This lecture is about a small protein meant to grip the DUF6879 domain-containing protein from Actinomycetes. The sequence shown may be only one domain of that protein.

Target: MPESFDELLAKCSRTALKLEFRDQYMSGDPGYVAWEAGDLDRAVEEYAGWTATARGAIERGVQMKRARVVSEPVSEYITFEHAVTARVNVAAGEQIRWVPRQRVSDLALPGNDVWIFDDSVLQFCLFGGDGRFVANEVNTDPDLVKLCVTAFEAAWERGIDHDQYSVSA

The site joins several parts of the target. Helices supply F5, D6, E7, P30, E45, E46, Y47, G49, W50 and T53, strands supply Q123, F127, V134 and N136, and loops supply M1 to S4, Y25, M26, D29 and F133. Greasy and aromatic surface therefore lies beside several acidic residues.

The binder is a 71-residue minibinder that meets this site with two helices and the loop between them.

Starting binder: MTLKELVEKYAKEIEHYSKNIAKIADKLATGAPSKGTQRWDMYEAELALYIRLLAESKKNYAEAVEAYLNQ

Folding the sequences together gives this model.
Amino acid sequence: MPESFDELLAKCSRTALKLEFRDQYMSGDPGYVAWEAGDLDRAVEEYAGWTATARGAIERGVQMKRARVVSEPVSEYITFEHAVTARVNVAAGEQIRWVPRQRVSDLALPGNDVWIFDDSVLQFCLFGGDGRFVANEVNTDPDLVKLCVTAFEAAWERGIDHDQYSVSA
Amino acid sequence: MTLKELVEKYAKEIEHYSKNIAKIADKLATGAPSKGTQRWDMYEAELALYIRLLAESKKNYAEAVEAYLNQ
């Protein structure tokens, strides 16, 4: 019986880890569109719901970590994500690291973005080639969970904390 | 698994999917994530999945009840 994202996060009690690989997601995202128009405040407002959700989990004692594997020089989309991260993710209490893709050439990484809940449940995040969200897929196979946890920890160790990672203008 | 246990399993599935459909529909209807965001599309995809799974679980429940009554 597949669990929703909200159920997985609500049941999570220790750690919620996110590993991300794309340099481009949804170009029509209203936050991205607002940021392109020079309106950072509006861009941040589009993600207030996520900030509240993440803060709620963190207040329950969940440790939230996000590793963002990026190609350098970074894309315009990643520049946008970097610009909102302090006020969206960090403000909620998430720990964020940026992982230059050249630093992970020797790692065995999963092929899709993934949430890892309490080192026991995976939710893969599937996107089309155009960056549109397609589906989430839940998986509890212990071998696959271990593969994704190991990949996250390795990428995290090589990552740069958000406050130390610069995006050149 | 016994036929009685199957009936109970499908009943729990129906309850689970129905509750999630209601919660997800409320998030979409109230605009909790902005339309056009990744989270909006995630909720739409989850809603579509649960509607399909609910229909399947209701069919399986009816079949399991019939089988249990005929044993």
């Amino acid at each position: 019986m597949p669990e929703s994202f909200d159920e997985l996060l609500a049941k999570c009690s220790r750690t919620a880890l996110k590993l991300e690989f794309r340099d481009q997601y949804m170009s029509g995202d209203p936050g991205y569109v607002a940021w392109e128009a020079g309106d950072l405040d509006r861009a941040v407002e589009e993600y207030a719901g996520w900030t509240a959700t993440a803060r709620g989990a963190i207040e329950r004692g969940v440790q939230m970590k996000r590793a963002r594997v990026v190609s350098e020089p970074v894309s315009e989309y990643i520049t946008f994500e970097h610009a909102v991260t302090a006020r969206v993710n960090v403000a909620a209490g998430e720990q964020i690291r940026w992982v230059p893709r050249q630093r992970v050439s020797d790692l065995a990484l999963p092929g899709n973005d993934v949430w890892i809940f309490d080192d026991s449940v995976l939710q893969f995040c599937l996107f089309g080639g155009d960056g549109r969200f397609v589906a989430n897929e839940v998986n509890t196979d212990p071998d696959l969970v271990k593969l994704c946890v190991t990949a996250f920890e390795a990428a995290w160790e090589r990552g740069i904390d958000h406050d130390q990672y610069s995006v050149s203008a | 698994m016994t036929l009685k246990e199957l009936v109970e399993k499908y009943a729990k599935e129906i309850e689970h999917y129905s509750k999630n459909i209601a919660k997800i529909a409320d998030k979409l209807a109230t605009g909790a994530p902005s339309k056009g965001t990744q989270r909006w599309d995630m909720y739409e995809a989850e809603l579509a999945l649960y509607i399909r799974l609910l229909a399947e679980s209701k069919k399986n429940y009816a079949e399991a009840v019939e089988a249990y009554l005929n044993q």

Every structure and every outcome here is computed; nothing has been measured at the bench. Each mutant is compared with the reference, the best design so far, which at first is the starting binder.

Q: Take a swap from D to E at position 41, on the binder's second helix. The old D41 rests against the target's F133. What does a slightly longer acid do here?

A: The mutant ranks better in the predictions and becomes the reference. E41 now lies against the target's M26 and forms a salt bridge with its R132. Nearby, binder T37 meets D29, the backbone of Q38 hydrogen-bonds to D29, and A45 reaches F133, while the Q38 side chain leaves F133. A likely reason is reach: the charge is unchanged, but the longer side chain can pair with R132.

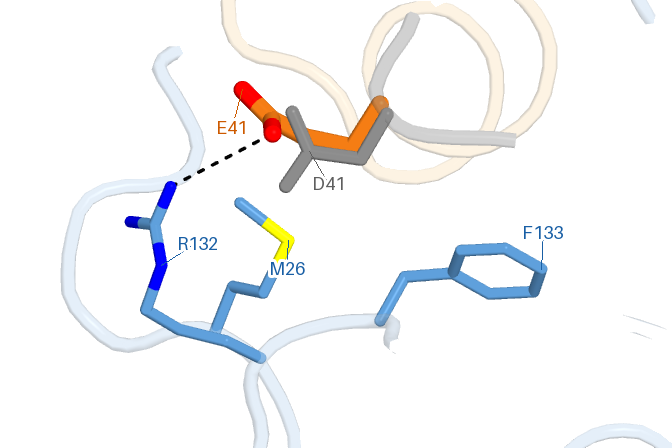
D to E at position 41, with the old side chain gray, the new one orange and the target's M26, R132 and F133 blue. Throughout, dashed lines are the polar contacts of just the one model drawn; the discussion ignores those that don't recur across predictions.

Q: Next is R to F at position 39, also on the second helix. In the reference, R39 lies against the target's F5 and W50. Does this spot prefer a charged chain or an aromatic one?

A: Predicted affinity is higher, and F39 joins the reference. F39 keeps F5 and W50 and adds G49 and T53, while binder E46 gains a hydrogen bond to N136. The inference is that an uncharged aromatic ring suits this largely nonpolar patch better than a positive charge.

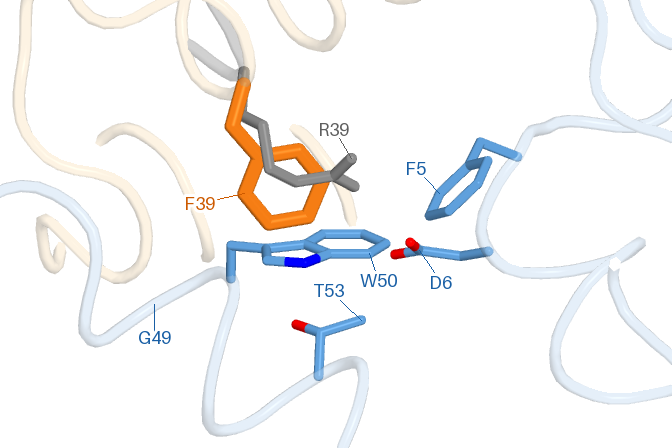
R to F at position 39, beside the target's F5, D6, G49, W50 and T53.

Q: Now the loop: A to P at position 32. A32 only grazes the target's G49. Is a larger side chain useful there?

A: This mutant is expected to be a weaker binder, so the reference keeps A32. P32 does sit more fully against G49, but binder E46 loses its hydrogen bond to N136. The contacts do not settle why the swap costs affinity in the model.

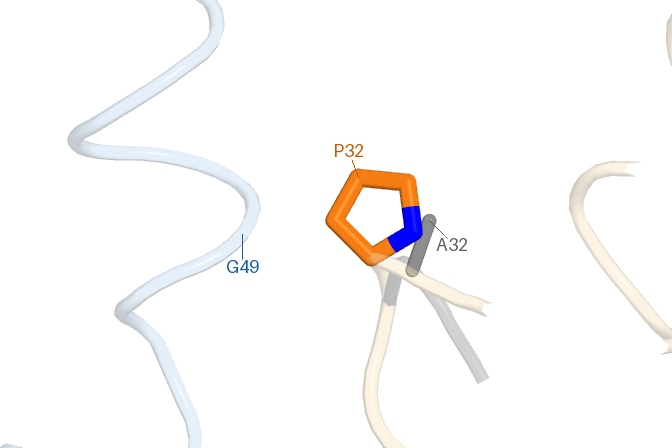
A to P at position 32, near the target's G49.

Q: What about K to E at position 12, on the first helix? K12 makes only slight contact with the target's M1, and the swap reverses its charge.

A: Predicted binding is about the same, and the reference stands. E12 rests against M1 a little more firmly. Since M1's side chain is uncharged, the sign of the charge probably matters little here.

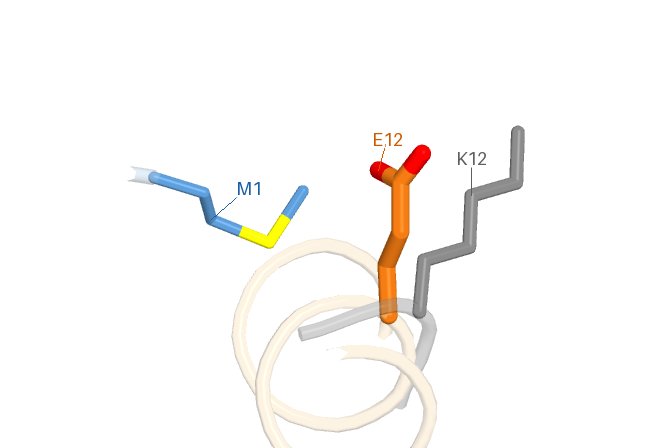
K to E at position 12, near the target's M1.

Q: Consider three swaps at once: H to Y at position 16, T to G at 37 and Y to K at 43. H16 touches the target's M1 and hydrogen-bonds to E7 and the backbone of P2. T37 nestles against P30, E46 and Y47, and Y43 contacts D6 and hydrogen-bonds to it. Can the trio keep that network?

A: There is a large predicted loss, and the reference is unchanged. Y16 keeps M1 and E7 but not P2, G37 has only a backbone hydrogen bond to D29, and K43 forms a salt bridge with D6. Elsewhere, binder N20 loses its hydrogen bonds to S4 and E7, and S34 loses its bond to E46. New contacts from G36, Q38 and E41 do not make up for this. Removing the T37 side chain may contribute, but the three swaps cannot be separated.

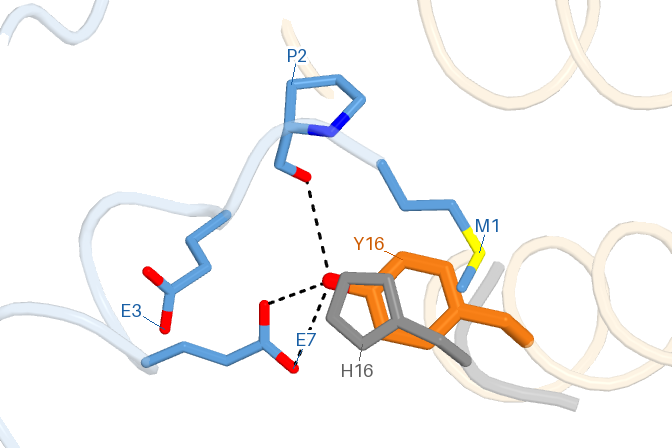
H to Y at position 16, with the target's M1, P2, E3 and E7.

Q: Another trio: S to D at position 34, E to S at 41 and L to I at 53. S34 touches the target's E46 and hydrogen-bonds to its side chain and backbone. E41 holds M26 and R132, and L53 covers P2. What follows?

A: The mutant ranks far worse in the predictions, and the reference stays. D34 hardly meets E46, S41 has only faint contact with M26 and F133, and I53 still covers P2. Hydrogen bonds from binder H16 to P2 and N20 to S4 also vanish. An acid at 34 facing the acidic E46 is a plausible problem, though the shares of the three swaps remain unknown.

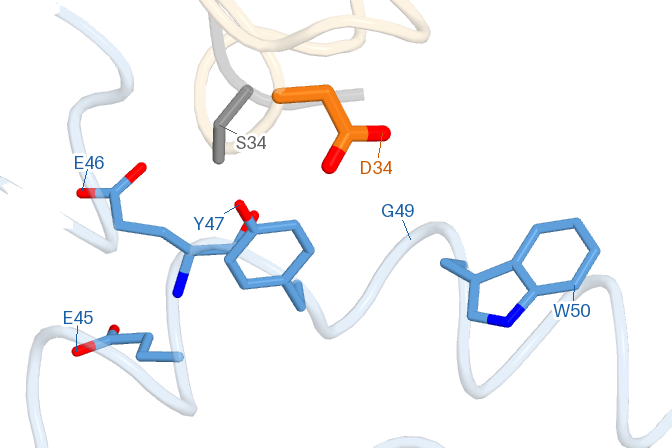
S to D at position 34, facing the target's E45, E46, Y47, G49 and W50.

Q: Turn to E to V at position 46 of the binder's second helix. E46 touches the target's S4 and hydrogen-bonds to N136 and the backbone of F5. Can a nonpolar side chain stand in?

A: It is expected to be a much weaker binder, and E46 remains in the reference. The model yields no pose reliable enough for reading new contacts. V cannot form side-chain hydrogen bonds, which probably matters here.

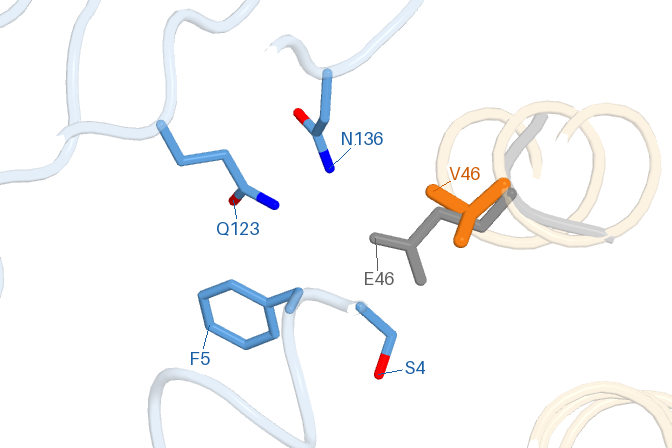
E to V at position 46, laid onto the earlier pose near the target's S4, F5, Q123 and N136.

Q: Suppose Q becomes M at position 38, E becomes D at 46 and Y becomes I at 50. Q38 lies on the target's F127 and its backbone bonds to D29. E46 has the contacts just described, and Y50 touches S4 and hydrogen-bonds to the backbones of P2 and S4. How does the set fare?

A: Predicted affinity is far lower, and the reference holds. M38 keeps its contacts and adds Y25, but D46 only skims S4, F5 and N136, and I50 has no lasting contact. Binder H16, N20 and F39 each lose a contact too. The shorter acid and the nonpolar I may both give up polar contacts, but this mutant cannot divide the blame.

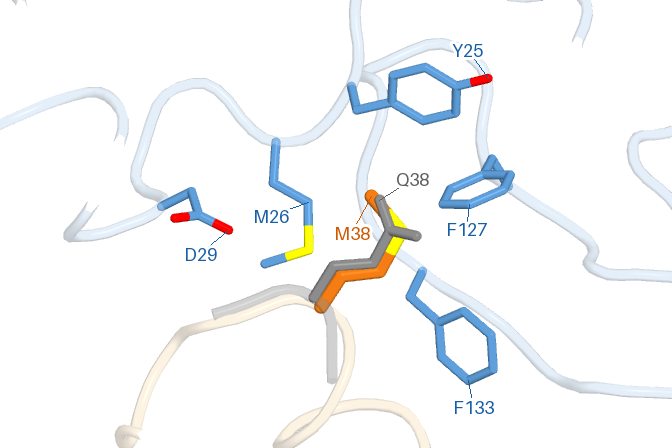
Q to M at position 38, with the target's Y25, M26, D29, F127 and F133.

Q: Now position 38 alone, Q to Y. The old residue rests on the target's F127, with its backbone bonded to D29. Does an aromatic ring help?

A: A predicted loss, so Q38 stays in the reference. Y38 touches F127 and F133 and hydrogen-bonds to N136, yet the backbone bond to D29 is gone. Binder F39 also leaves G49 and T53, and E46 loses N136. Y's bulk may disturb its neighbours.

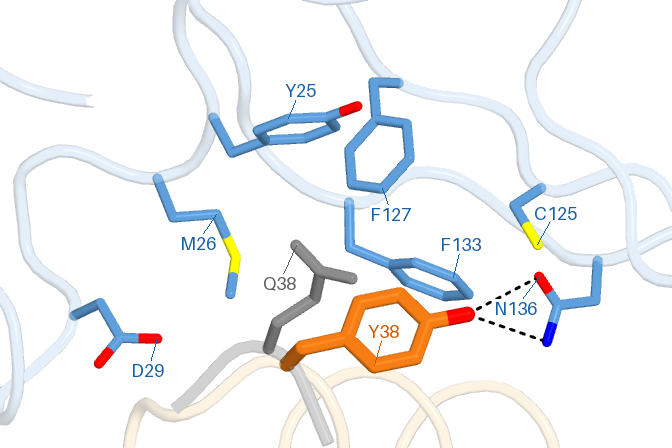
Q to Y at position 38, among the target's Y25, M26, D29, C125, F127, F133 and N136.

Q: Same position, but Q to M by itself. Again the starting contacts are the target's F127 and D29. Is a flexible, greasy side chain any different?

A: The two designs are predicted to bind about equally well, and the reference is kept. M38 touches Y25, M26, F127 and F133 and retains the backbone bond to D29, while binder E46 loses N136. The added nonpolar contact may roughly offset that loss.

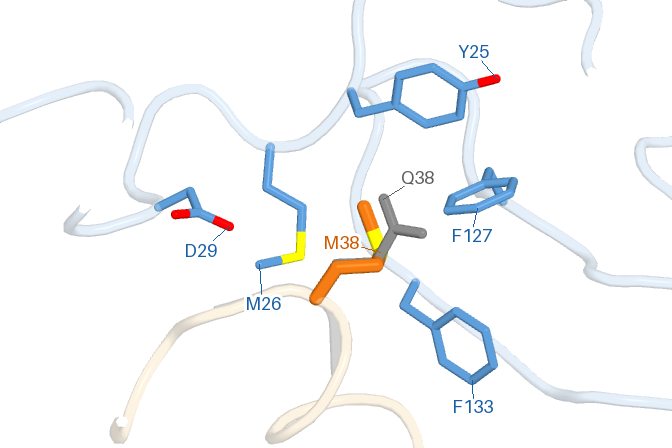
Q to M at position 38 as a single swap, with the target's Y25, M26, D29, F127 and F133.

Q: On the first helix, try N to H at position 20. N20 hydrogen-bonds to the target's S4 and E7. Can H do both jobs?

A: The mutant ranks worse in the predictions, leaving the reference as it is. H20 bonds to E7 and lies against it, but loses S4. Binder Y50 gains a bond to E7 and E41 reaches F133, while H16 loses P2 and E46 loses N136. The larger ring may fit less well where N serves two partners.

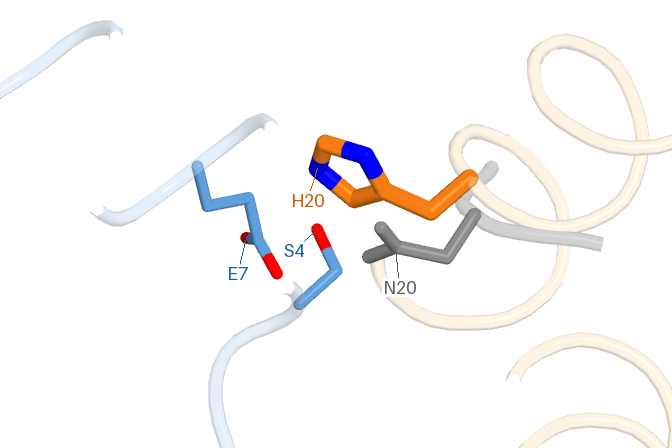
N to H at position 20, between the target's S4 and E7.

Q: Back in the loop, K to Q at position 35 removes a positive charge. K35 merely brushes the target's P30. Can so small a contact matter?

A: A large predicted loss says it can, and K35 stays in the reference. Q35 actually gains contact with G49 and a hydrogen bond to T53. But neighbouring S34 gives up its side-chain contacts with E46, forming backbone bonds to A48 and G49 instead, and T37 shifts to M26. Losing the positive charge near acidic E46 may hurt, though the contacts do not fully explain so large a drop.

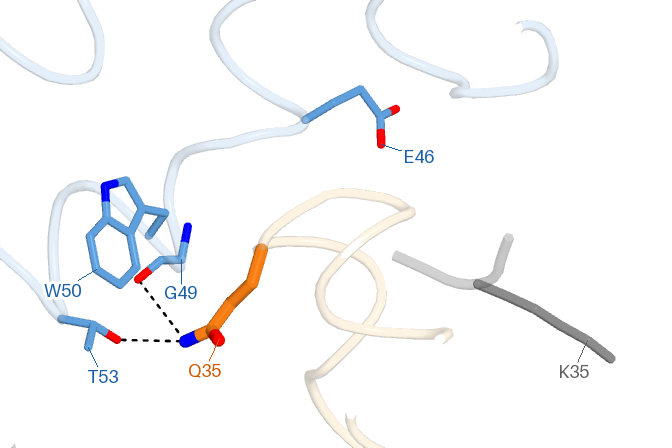
K to Q at position 35, with the old binder laid onto the new pose near the target's E46, G49, W50 and T53.

Q: Return to position 39, now F to Y. F39 touches the target's F5, G49, W50 and T53. Does one added hydroxyl group change much?

A: Predicted affinity is lower, and F39 remains in the reference. Y39 keeps W50 and finds Y47, but loses F5, G49 and T53; binder M42 now touches N136. The added polarity probably suits this patch poorly.

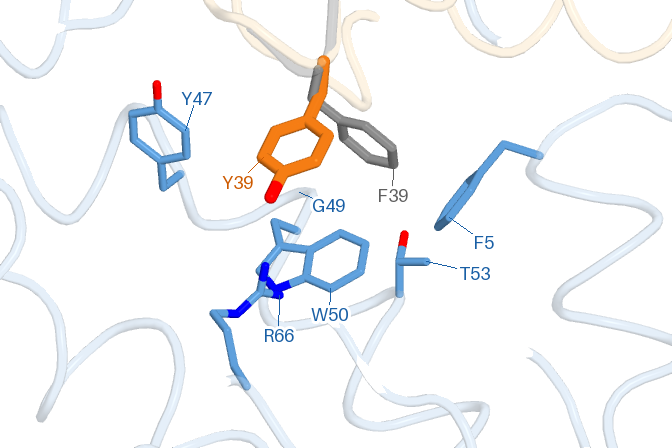
F to Y at position 39, near the target's F5, Y47, G49, W50, T53 and R66.

Q: And E to R at position 46? Again the old residue touches the target's S4 and hydrogen-bonds to N136 and the backbone of F5. R is polar too, but positively charged.

A: It is predicted to bind far more weakly, and the reference is unchanged. No trustworthy pose emerges, so new contacts cannot be described. Polarity alone seems insufficient here; R's size and opposite charge are both possible obstacles.

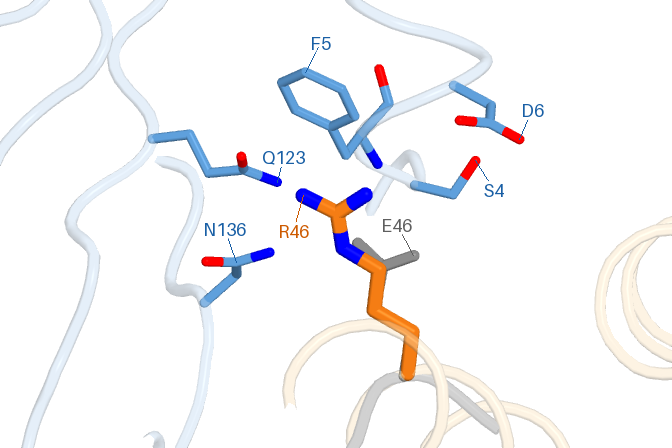
E to R at position 46, laid onto the earlier pose near the target's S4, F5, D6, Q123 and N136.

Q: One more variant at position 39: F to M. The ring touching the target's F5, G49, W50 and T53 gives way to a flexible nonpolar chain. Is the ring essential?

A: No clear change is predicted, so the reference stays put. M39 keeps W50 and T53 but loses F5 and G49, and binder E46 loses N136. Staying nonpolar may matter more here than being aromatic.

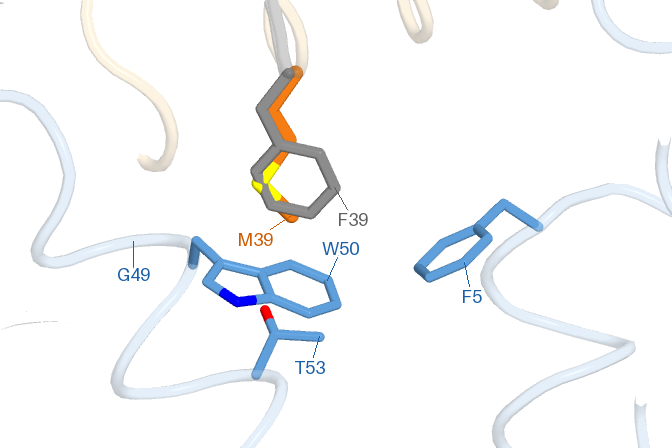
F to M at position 39, near the target's F5, G49, W50 and T53.

Q: Consider V to I at position 7, K to E at 12 and L to E at 49. Neither V7 nor L49 has a steady target contact, and K12 only grazes M1. Can swaps away from the interface matter?

A: This mutant is expected to be a stronger binder and becomes the reference, carrying all three swaps. None of the new residues holds a steady target contact, and binder H16 even loses its bond to P2. The contacts therefore do not explain the gain. K to E at 12 alone makes little predicted difference, so I7, E49 or the combination may matter, but which one is unresolved.

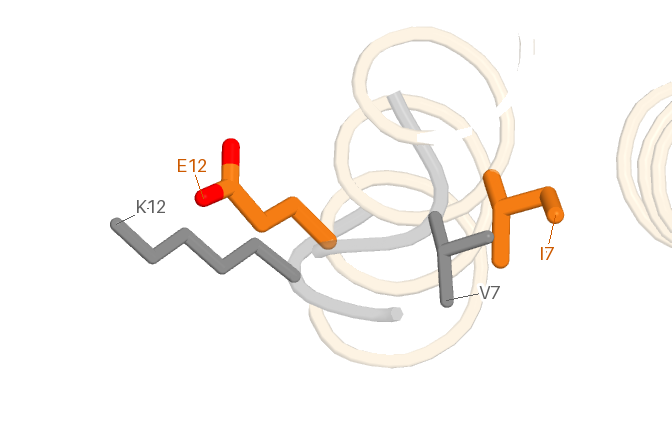
K to E at position 12 and V to I at position 7, with no target residue close enough to be drawn.

Q: Against this new reference, take Y to N at position 43. Y43 rests against the target's D6 and hydrogen-bonds to it. Is a small polar residue enough?

A: The mutant ranks worse in the predictions, and Y43 stays. N43 scarcely reaches D6. Binder M42 gains N136, and E46 gains contact with F5 and a bond to Q123, without rescuing the prediction. N is polar but probably too small to replace Y.

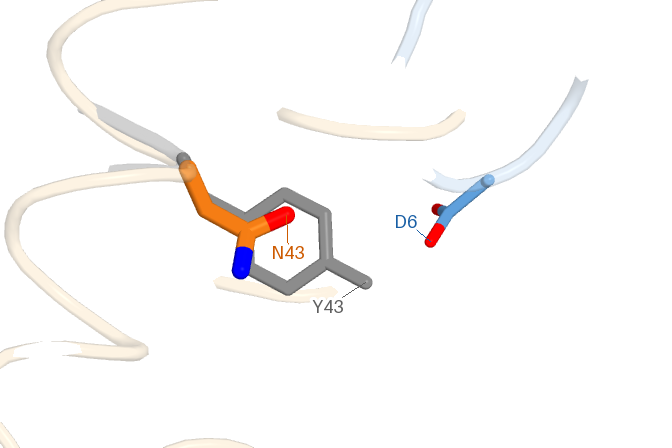
Y to N at position 43, near the target's D6.

Q: Finally, K to G at position 35, Y to W at 43 and L to Q at 53. K35 brushes the target's P30, Y43 holds D6 and L53 covers P2. Does the interface tolerate all three?

A: A severe predicted loss leaves the reference in place. No dependable pose forms, so the new contacts are unknown. A polar Q replacing greasy L53 beside P2 may contribute, but no single swap can be blamed.

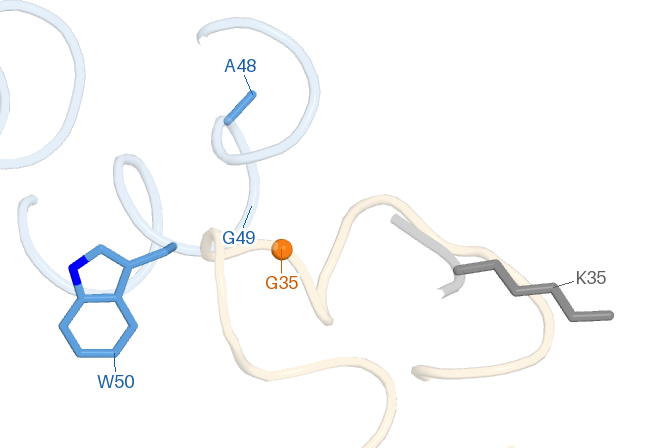
K to G at position 35, laid onto the earlier pose near the target's A48, G49 and W50.

The best design overall is therefore the one with I7, E12, F39, E41 and E49, and it ranks far better than the starting binder in the predictions.

Final binder: MTLKELIEKYAEEIEHYSKNIAKIADKLATGAPSKGTQFWEMYEAELAEYIRLLAESKKNYAEAVEAYLNQ

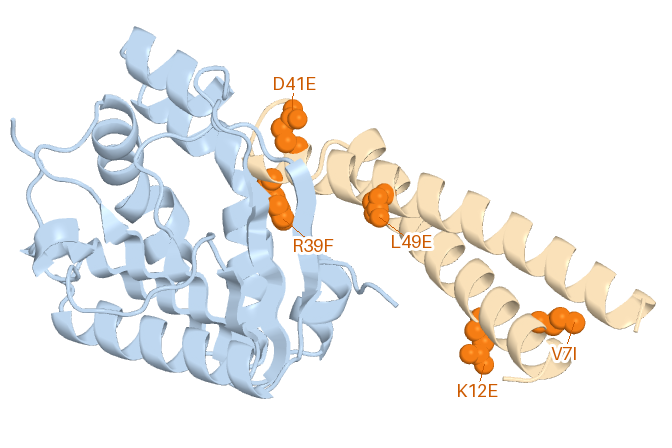
The whole final complex, with the target pale blue, the binder pale orange and the side chains that differ from the start as orange spheres.

What does this target want from a binder? The predictions favor a nonpolar side chain at position 39, over the target's F5, G49, W50 and T53: F ranks above R and Y, with M about level. Position 46 favors E, which reaches S4, F5 and N136. V and R are heavily penalized there, and D appears only in a losing mixture.

At 41, E ranks above D, although its salt bridge with R132 is absent from the final model, where it rests on M26. At 38, Q and M are about equal, while Y is worse. At 43, keep Y against D6: N is too weak a substitute, and K and W fail only in company. At 20, N serves S4 and E7 better than H.

In the loop, keep A32 and K35; P and Q respectively rank worse there. S34 beside the target's E46, T37 near P30, and H16, Y50 and L53 around the first few target residues all make contacts worth preserving, but their swaps come only in groups, so their separate worth is uncertain. Away from the interface, I7 and E49 accompany a gain that the contacts cannot explain. The predictions favor greasy contact over F5 and W50, well-placed polar groups around S4, D6 and E7, and caution with any swap that disturbs its neighbours.